A phenylalanine just past a glycine-proline turn is the landmark of this site on carbon monoxide dehydrogenase, from unclassified Candidatus Rokubacteria. The binder is a helical miniprotein of 68 residues. Every structure and outcome here is a computational prediction, and nothing has been measured in an assay.

The target sequence, possibly one domain of the enzyme: MARAARGRARGRGRRGRGAPAASVITLARTIDLPRSPDDAWAALWDVPAVARCLPGCQAVEEVEPRRRYRATVKDRVGPFAVTIPLDVGVDASDAERALHVQATGRDSVLGSPVRMTLTARLTPGDGASSRLTLDGRAEVGGKLAALGQAVIHRKTRDILEAFARNLGRMFGAAG

The starting binder: SLEEEIKEIFRENIFVAELFEKIGTSREEFFSFLKEVVEEEPDLSPEERKEKFKEIFDIAKEKLKSKD

That landmark is the target's Phe80. At the start, the binder's third helix lies against the Gly78–Pro79 turn and the target helix bearing Val151 and Arg154. Its fourth helix runs past Phe80 toward a loop carrying Val109 and Leu110.

What happens with isoleucine in place of the binder's Lys63, in the fourth helix, and tyrosine in place of Asp68, at the tail?

Result: Predicted binding is about the same, so the starting design remains the running best. Lys63 hydrogen-bonds to the backbone of the target's Ala81 and touches Val109. Isoleucine trades that bond for nonpolar contact with Phe80 and Leu110, perhaps an even exchange. Neither residue at position 68 steadily touches the target.

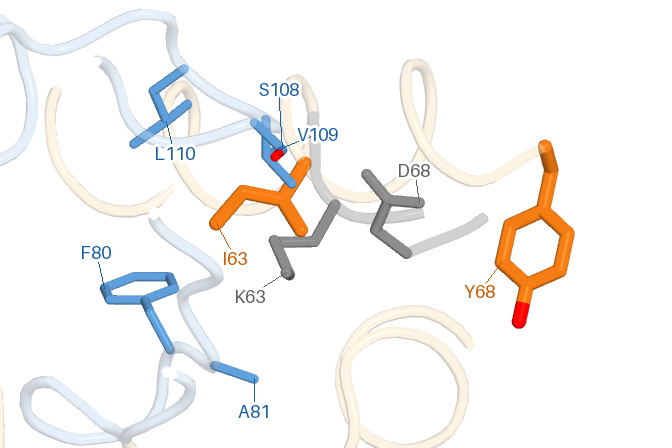
Isoleucine in place of Lys63 (paired with tyrosine at 68) near Phe80, Ala81, Val109 and Leu110, with the old side chain gray, the new one orange and target residues blue. Throughout, dashed lines are the polar contacts of just the one model drawn; the text goes by what most predictions agree on, which may be fewer bonds.

How does glycine fare in place of Glu40, in the third helix?

Result: The edit is predicted to strengthen binding, and this variant becomes the running best. Glu40 lies against the target's Ala150 and forms a salt bridge with Arg154, whereas glycine only grazes Ala150. The contacts do not explain the gain, but this salt bridge appears dispensable.

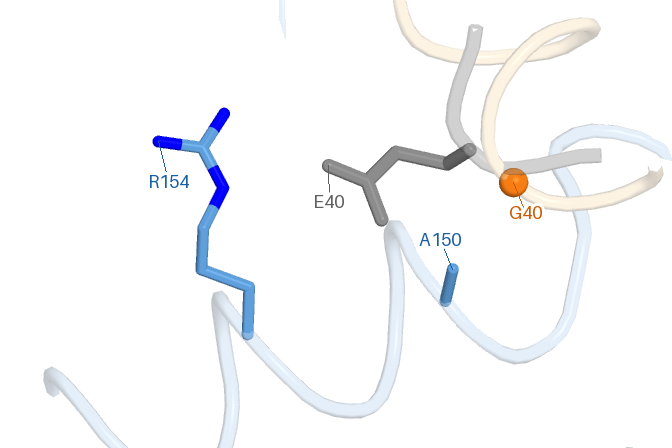
Glycine in place of Glu40, beside the target's Ala150 and Arg154.

What about lysine in place of Val37, also in the third helix?

Result: The edit is computed to be strongly unfavorable and is dropped. Valine lightly brushes the target's Leu147 and Val151, and with lysine the binder has no reliable predicted placement. A long, charged side chain probably fits poorly beside these hydrophobic residues.

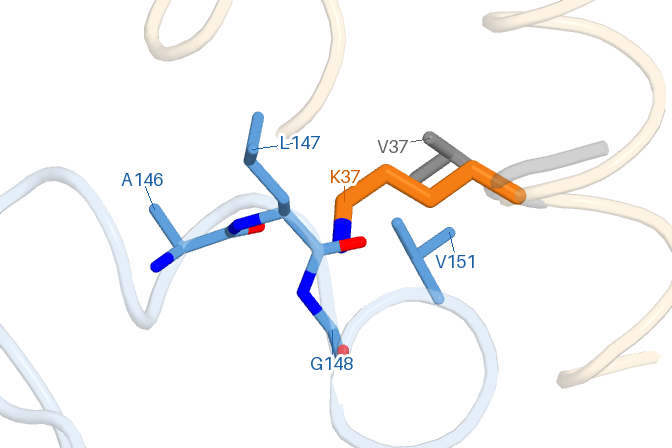
Lysine in place of Val37, overlaid on the earlier design's pose near the target's Ala146, Leu147, Gly148 and Val151.

What comes of methionine in place of Glu41, in the loop after the third helix, with phenylalanine in place of Lys63?

Result: The variant outperforms the running best by a wide margin in silico, and both edits are kept. In the running best, Lys63 bonds to the target's Ala81 backbone, pairs with Asp107 and touches Val109 and Leu110. Phenylalanine gives up the polar links and nestles against Phe80, Val82, Val109 and Leu110.

Met41 skims the target's Ala146, Leu147 and Gly148, where glutamate made no lasting contact, and the binder's Glu55 now meets Ala146. An aromatic ring filling a hydrophobic patch is an attractive explanation, especially as the earlier isoleucine did not reach Val82, but neither edit is tested alone.

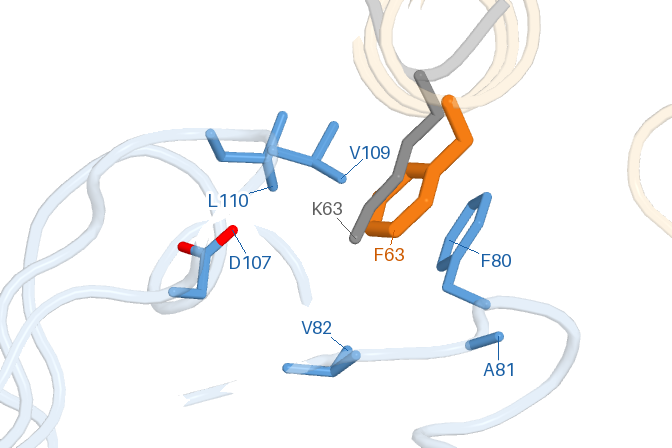
Phenylalanine in place of Lys63, among the target's Phe80, Ala81, Val82, Asp107, Val109 and Leu110.

What follows from aspartate in place of Glu4, in the first helix, and isoleucine in place of Glu62, in the fourth?

Result: The pair is computed to be roughly neutral, and the running best stands. Position 4 stays off the interface. Glu62 touches the target's Leu110 and forms a salt bridge with Lys143, while isoleucine leans on both without a charge. Nonpolar contact may make up for the lost ion pair.

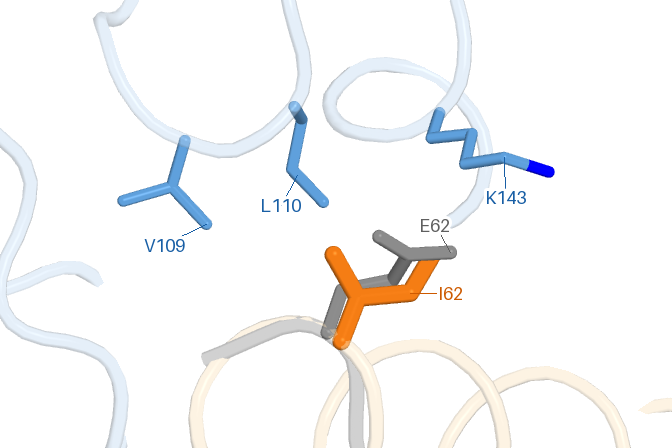
Isoleucine in place of Glu62, with the target's Val109, Leu110 and Lys143.

How does the binder respond to alanine in place of both Leu64 and Ser66, late in the fourth helix?

Result: These edits are computed to be favorable, and both carry forward. Position 64 has no stable target contact before or after, and position 66 rests on the target's Val109 either way. The contacts offer no clear reason, although alanine favors a helix more than serine does and may better suit a valine neighbor.

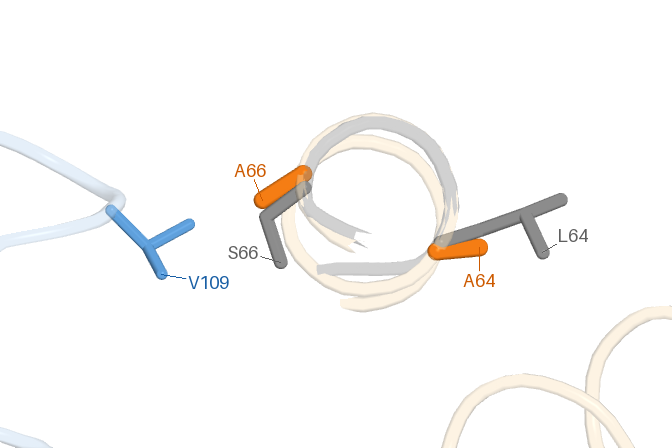
Alanine in place of Ser66 and Leu64, with the target's Val109.

What about tryptophan in place of Gly24, in the loop before the third helix, and methionine in place of Phe33, within that helix?

Result: Together they are predicted to weaken binding sharply, and neither is kept. Phe33 spans the target's Gly78, Pro79, Phe80, Leu147 and Val151, joining the turn to the neighboring helix. The slimmer methionine loses Gly78 and Val151. Trp24 makes a backbone hydrogen bond to the target's Arg76, which glycine scarcely touched. Losing the ring is a plausible cause, though replacing a flexible loop glycine could also be costly.

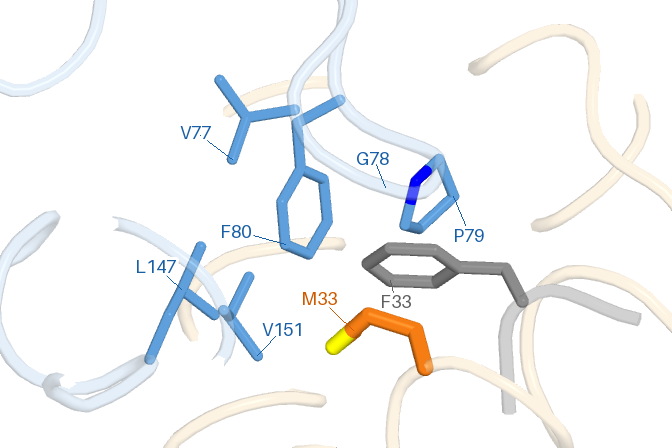
Methionine in place of Phe33, with the target's Val77 through Phe80, Leu147 and Val151.

And valine in place of Phe33, with methionine in place of Ala60 in the fourth helix?

Result: This variant underperforms badly in silico and is set aside. Valine still meets the target's Gly78 and Pro79 but falls short of Phe80, Leu147 and Val151, although the binder's Val37 settles against Leu147. Met60 touches Phe80, as alanine did. A gap at position 33, crowding at 60, or both could be responsible.

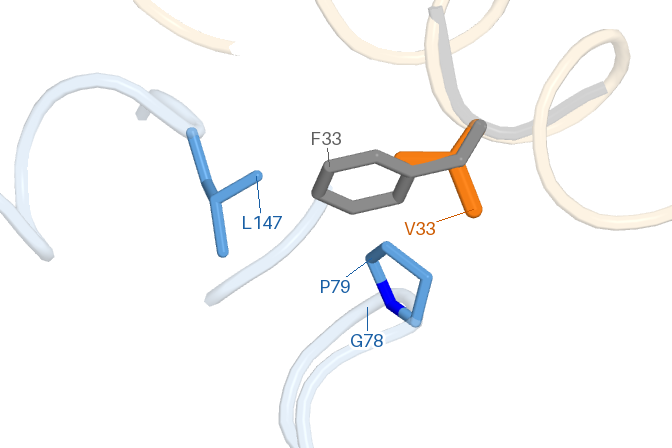
Valine in place of Phe33 near the target's Gly78, Pro79 and Leu147, with the old binder overlaid on the new pose.

What does alanine do in place of Val37?

Result: Predicted binding hardly moves, so valine stays. Both side chains make only glancing contact with the target's Leu147 and Val151. The earlier penalty for lysine therefore probably reflects its charge or length more than the loss of valine.

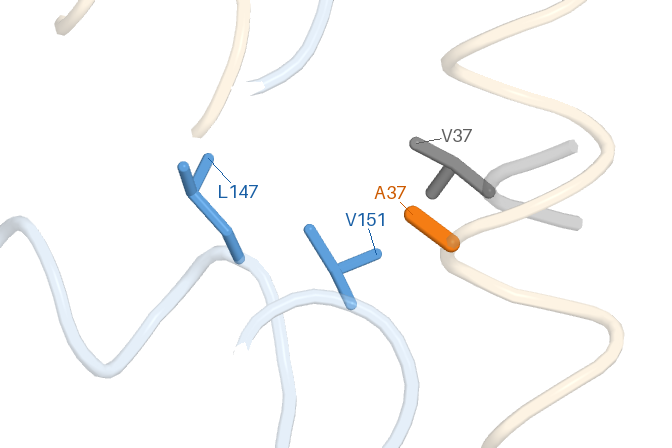
Alanine in place of Val37, facing the target's Leu147 and Val151.

How does tryptophan fare in place of Phe33?

Result: The edit is predicted to weaken binding, and phenylalanine is retained. Tryptophan keeps the target's Gly78, Pro79, Phe80 and Leu147 but loses Val151. Elsewhere, the binder's Glu36 leaves Val151 and Ile56 leaves Phe80, while Ile23 gains a backbone hydrogen bond to Arg76. The larger ring seems to shift the fit. Every replacement tried at position 33 loses Val151, and this single edit is the cleanest evidence for phenylalanine.

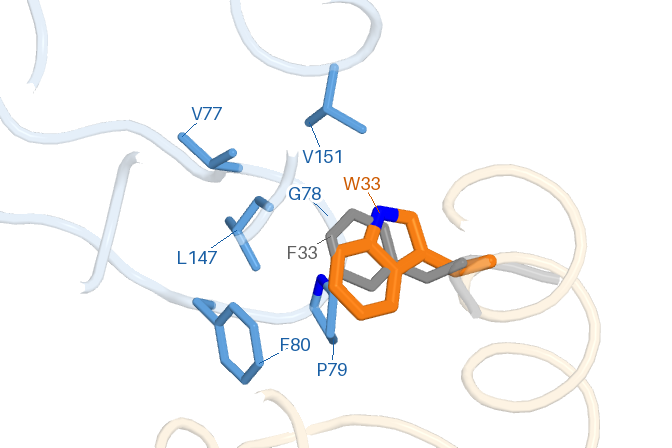
Tryptophan in place of Phe33, with the target's Val77 through Phe80, Leu147 and Val151.

What happens with alanine in place of Glu36, in the third helix?

Result: The variant performs about as well as the running best in silico and is not adopted. Glu36 touches the target's Val151 and forms a salt bridge with Arg154, and alanine holds neither contact. Such bridges may contribute little when water competes for both charges.

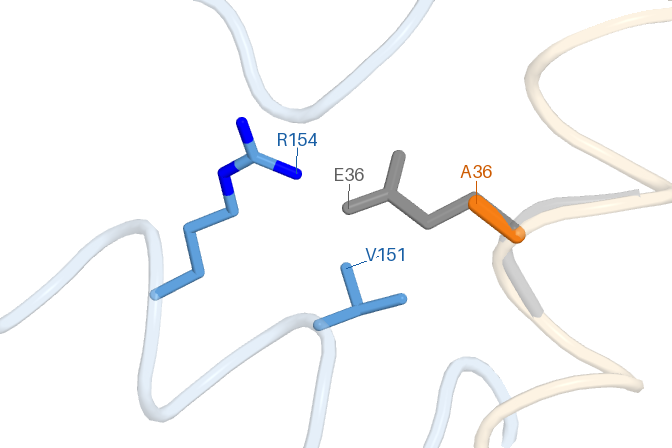
Alanine in place of Glu36, near the target's Val151 and Arg154.

What about phenylalanine in place of Glu29, early in the third helix, with aspartate in place of Ala60?

Result: The combination is computed to be highly unfavorable and is discarded. In the running best, Glu29 rests on the target's Pro79 and Ala60 on Phe80. The variant yields no trustworthy pose for comparison. Pressing a negative charge against Phe80 is a likely problem, but the new ring at 29 may share the blame.

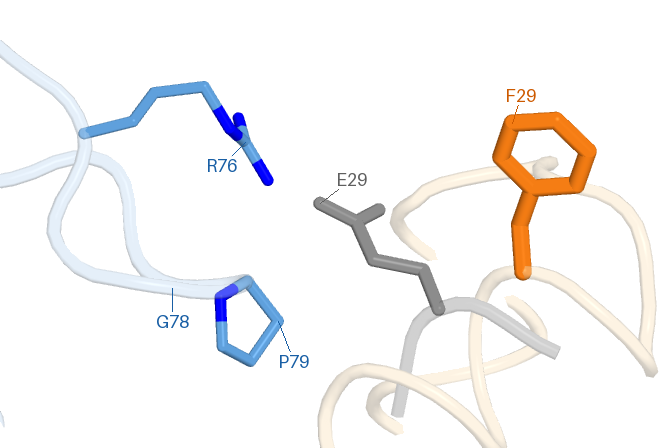
Phenylalanine in place of Glu29, overlaid on the earlier design's pose near the target's Arg76, Gly78 and Pro79.

What comes of glutamate in place of Lys52 and leucine in place of Ala66, both in the fourth helix?

Result: The variant underperforms in silico, leaving the running best unchanged. Lys52 donates a hydrogen bond to the backbone of the target's Ala146. Glutamate cannot do that and only brushes Ala146 and Leu147. Leu66 keeps the Val109 contact, while the binder's Glu62 loses its bridge to Lys143. The missing hydrogen bond may matter, though its effect is not isolated.

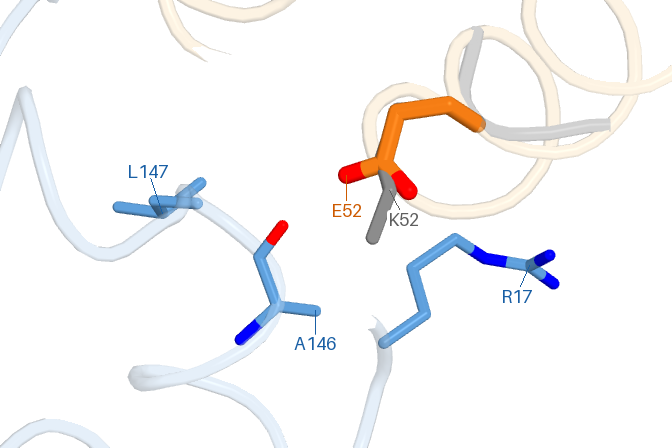
Glutamate in place of Lys52, with the target's Arg17, Ala146 and Leu147 and the old binder overlaid on the new pose.

How about serine in place of Thr25, in the loop before the third helix, and histidine in place of Phe63?

Result: The pair is predicted to weaken binding and is left behind. Serine loosens threonine's contact with the target's Pro79. Histidine keeps Phe80, Val109 and Leu110 and hydrogen-bonds to the Ala81 backbone, but loses Val82. The binder's Ile23 also slips off Phe80, and Glu55 off Ala146. New hydrogen bonds, including one from the binder's Gly24 backbone to Arg76, apparently do not repay the lost packing.

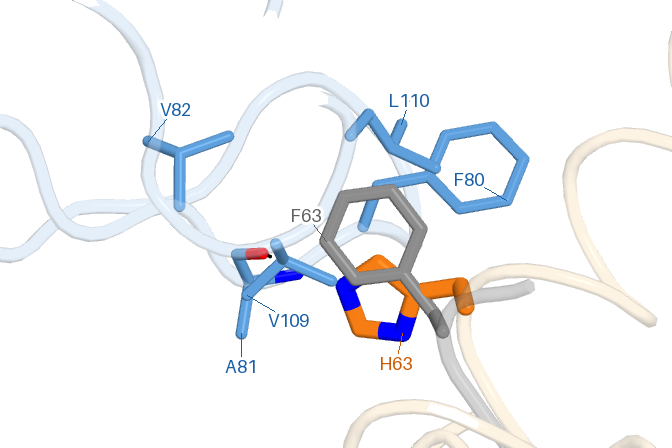
Histidine in place of Phe63, among the target's Phe80, Ala81, Val82, Val109 and Leu110.

What follows from tyrosine in place of Lys52 and serine in place of Ala60?

Result: The edits are computed to be unfavorable, and neither is kept. Tyrosine preserves the hydrogen bond to the target's Ala146 and adds packing there. Ser60 still touches Phe80, but the binder's Phe30 and Ile56 pull away from that ring, and Glu62 loses its bridge to Lys143. A hydroxyl may disturb this hydrophobic cluster, or tyrosine may shift the helix.

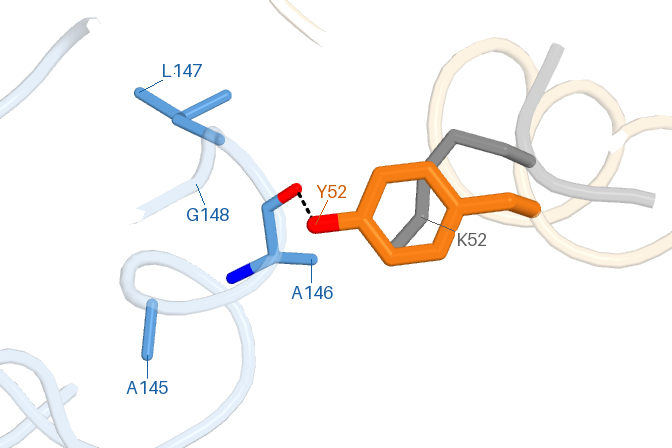
Tyrosine in place of Lys52, beside the target's Ala145, Ala146, Leu147 and Gly148.

The best design overall carries Gly40, Met41, Phe63, Ala64 and Ala66. It far outperforms the starting binder in silico, and its interface is predicted with confidence.

The final binder: SLEEEIKEIFRENIFVAELFEKIGTSREEFFSFLKEVVEGMPDLSPEERKEKFKEIFDIAKEFAKAKD

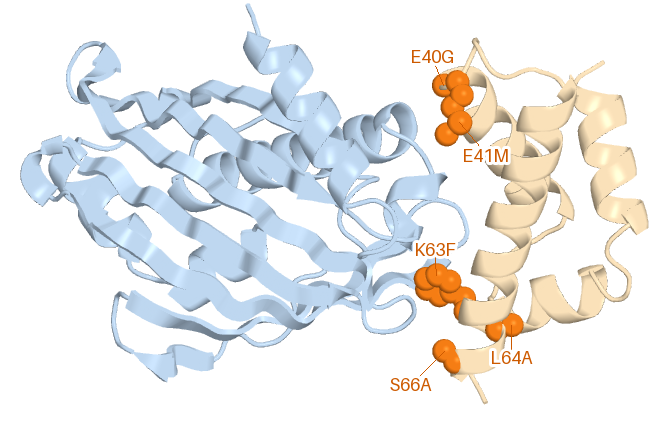
The final complex, with the target pale blue, the binder pale orange and side chains that differ from the start as orange spheres.

For this target, the predictions favor a hydrophobic cradle around Phe80, built from the binder's Ile23, Phe30, Phe33, Ile56, Ile59, Ala60 and Phe63. Phenylalanine suits position 33, where it reaches from the target's Gly78–Pro79 turn to Leu147 and Val151. It also appears to suit position 63, against Val82, Val109 and Leu110.

Small nonpolar residues fit at binder positions 37, 60 and 66, and Lys52 offers a hydrogen bond to the target's Ala146, though the evidence for 52, 60 and 66 comes only from paired edits. Salt bridges to the target's Arg154 and Lys143 look optional. The predictions argue against lysine at 37, a larger or smaller side chain at 33 and, less certainly, bulk or polarity at 60.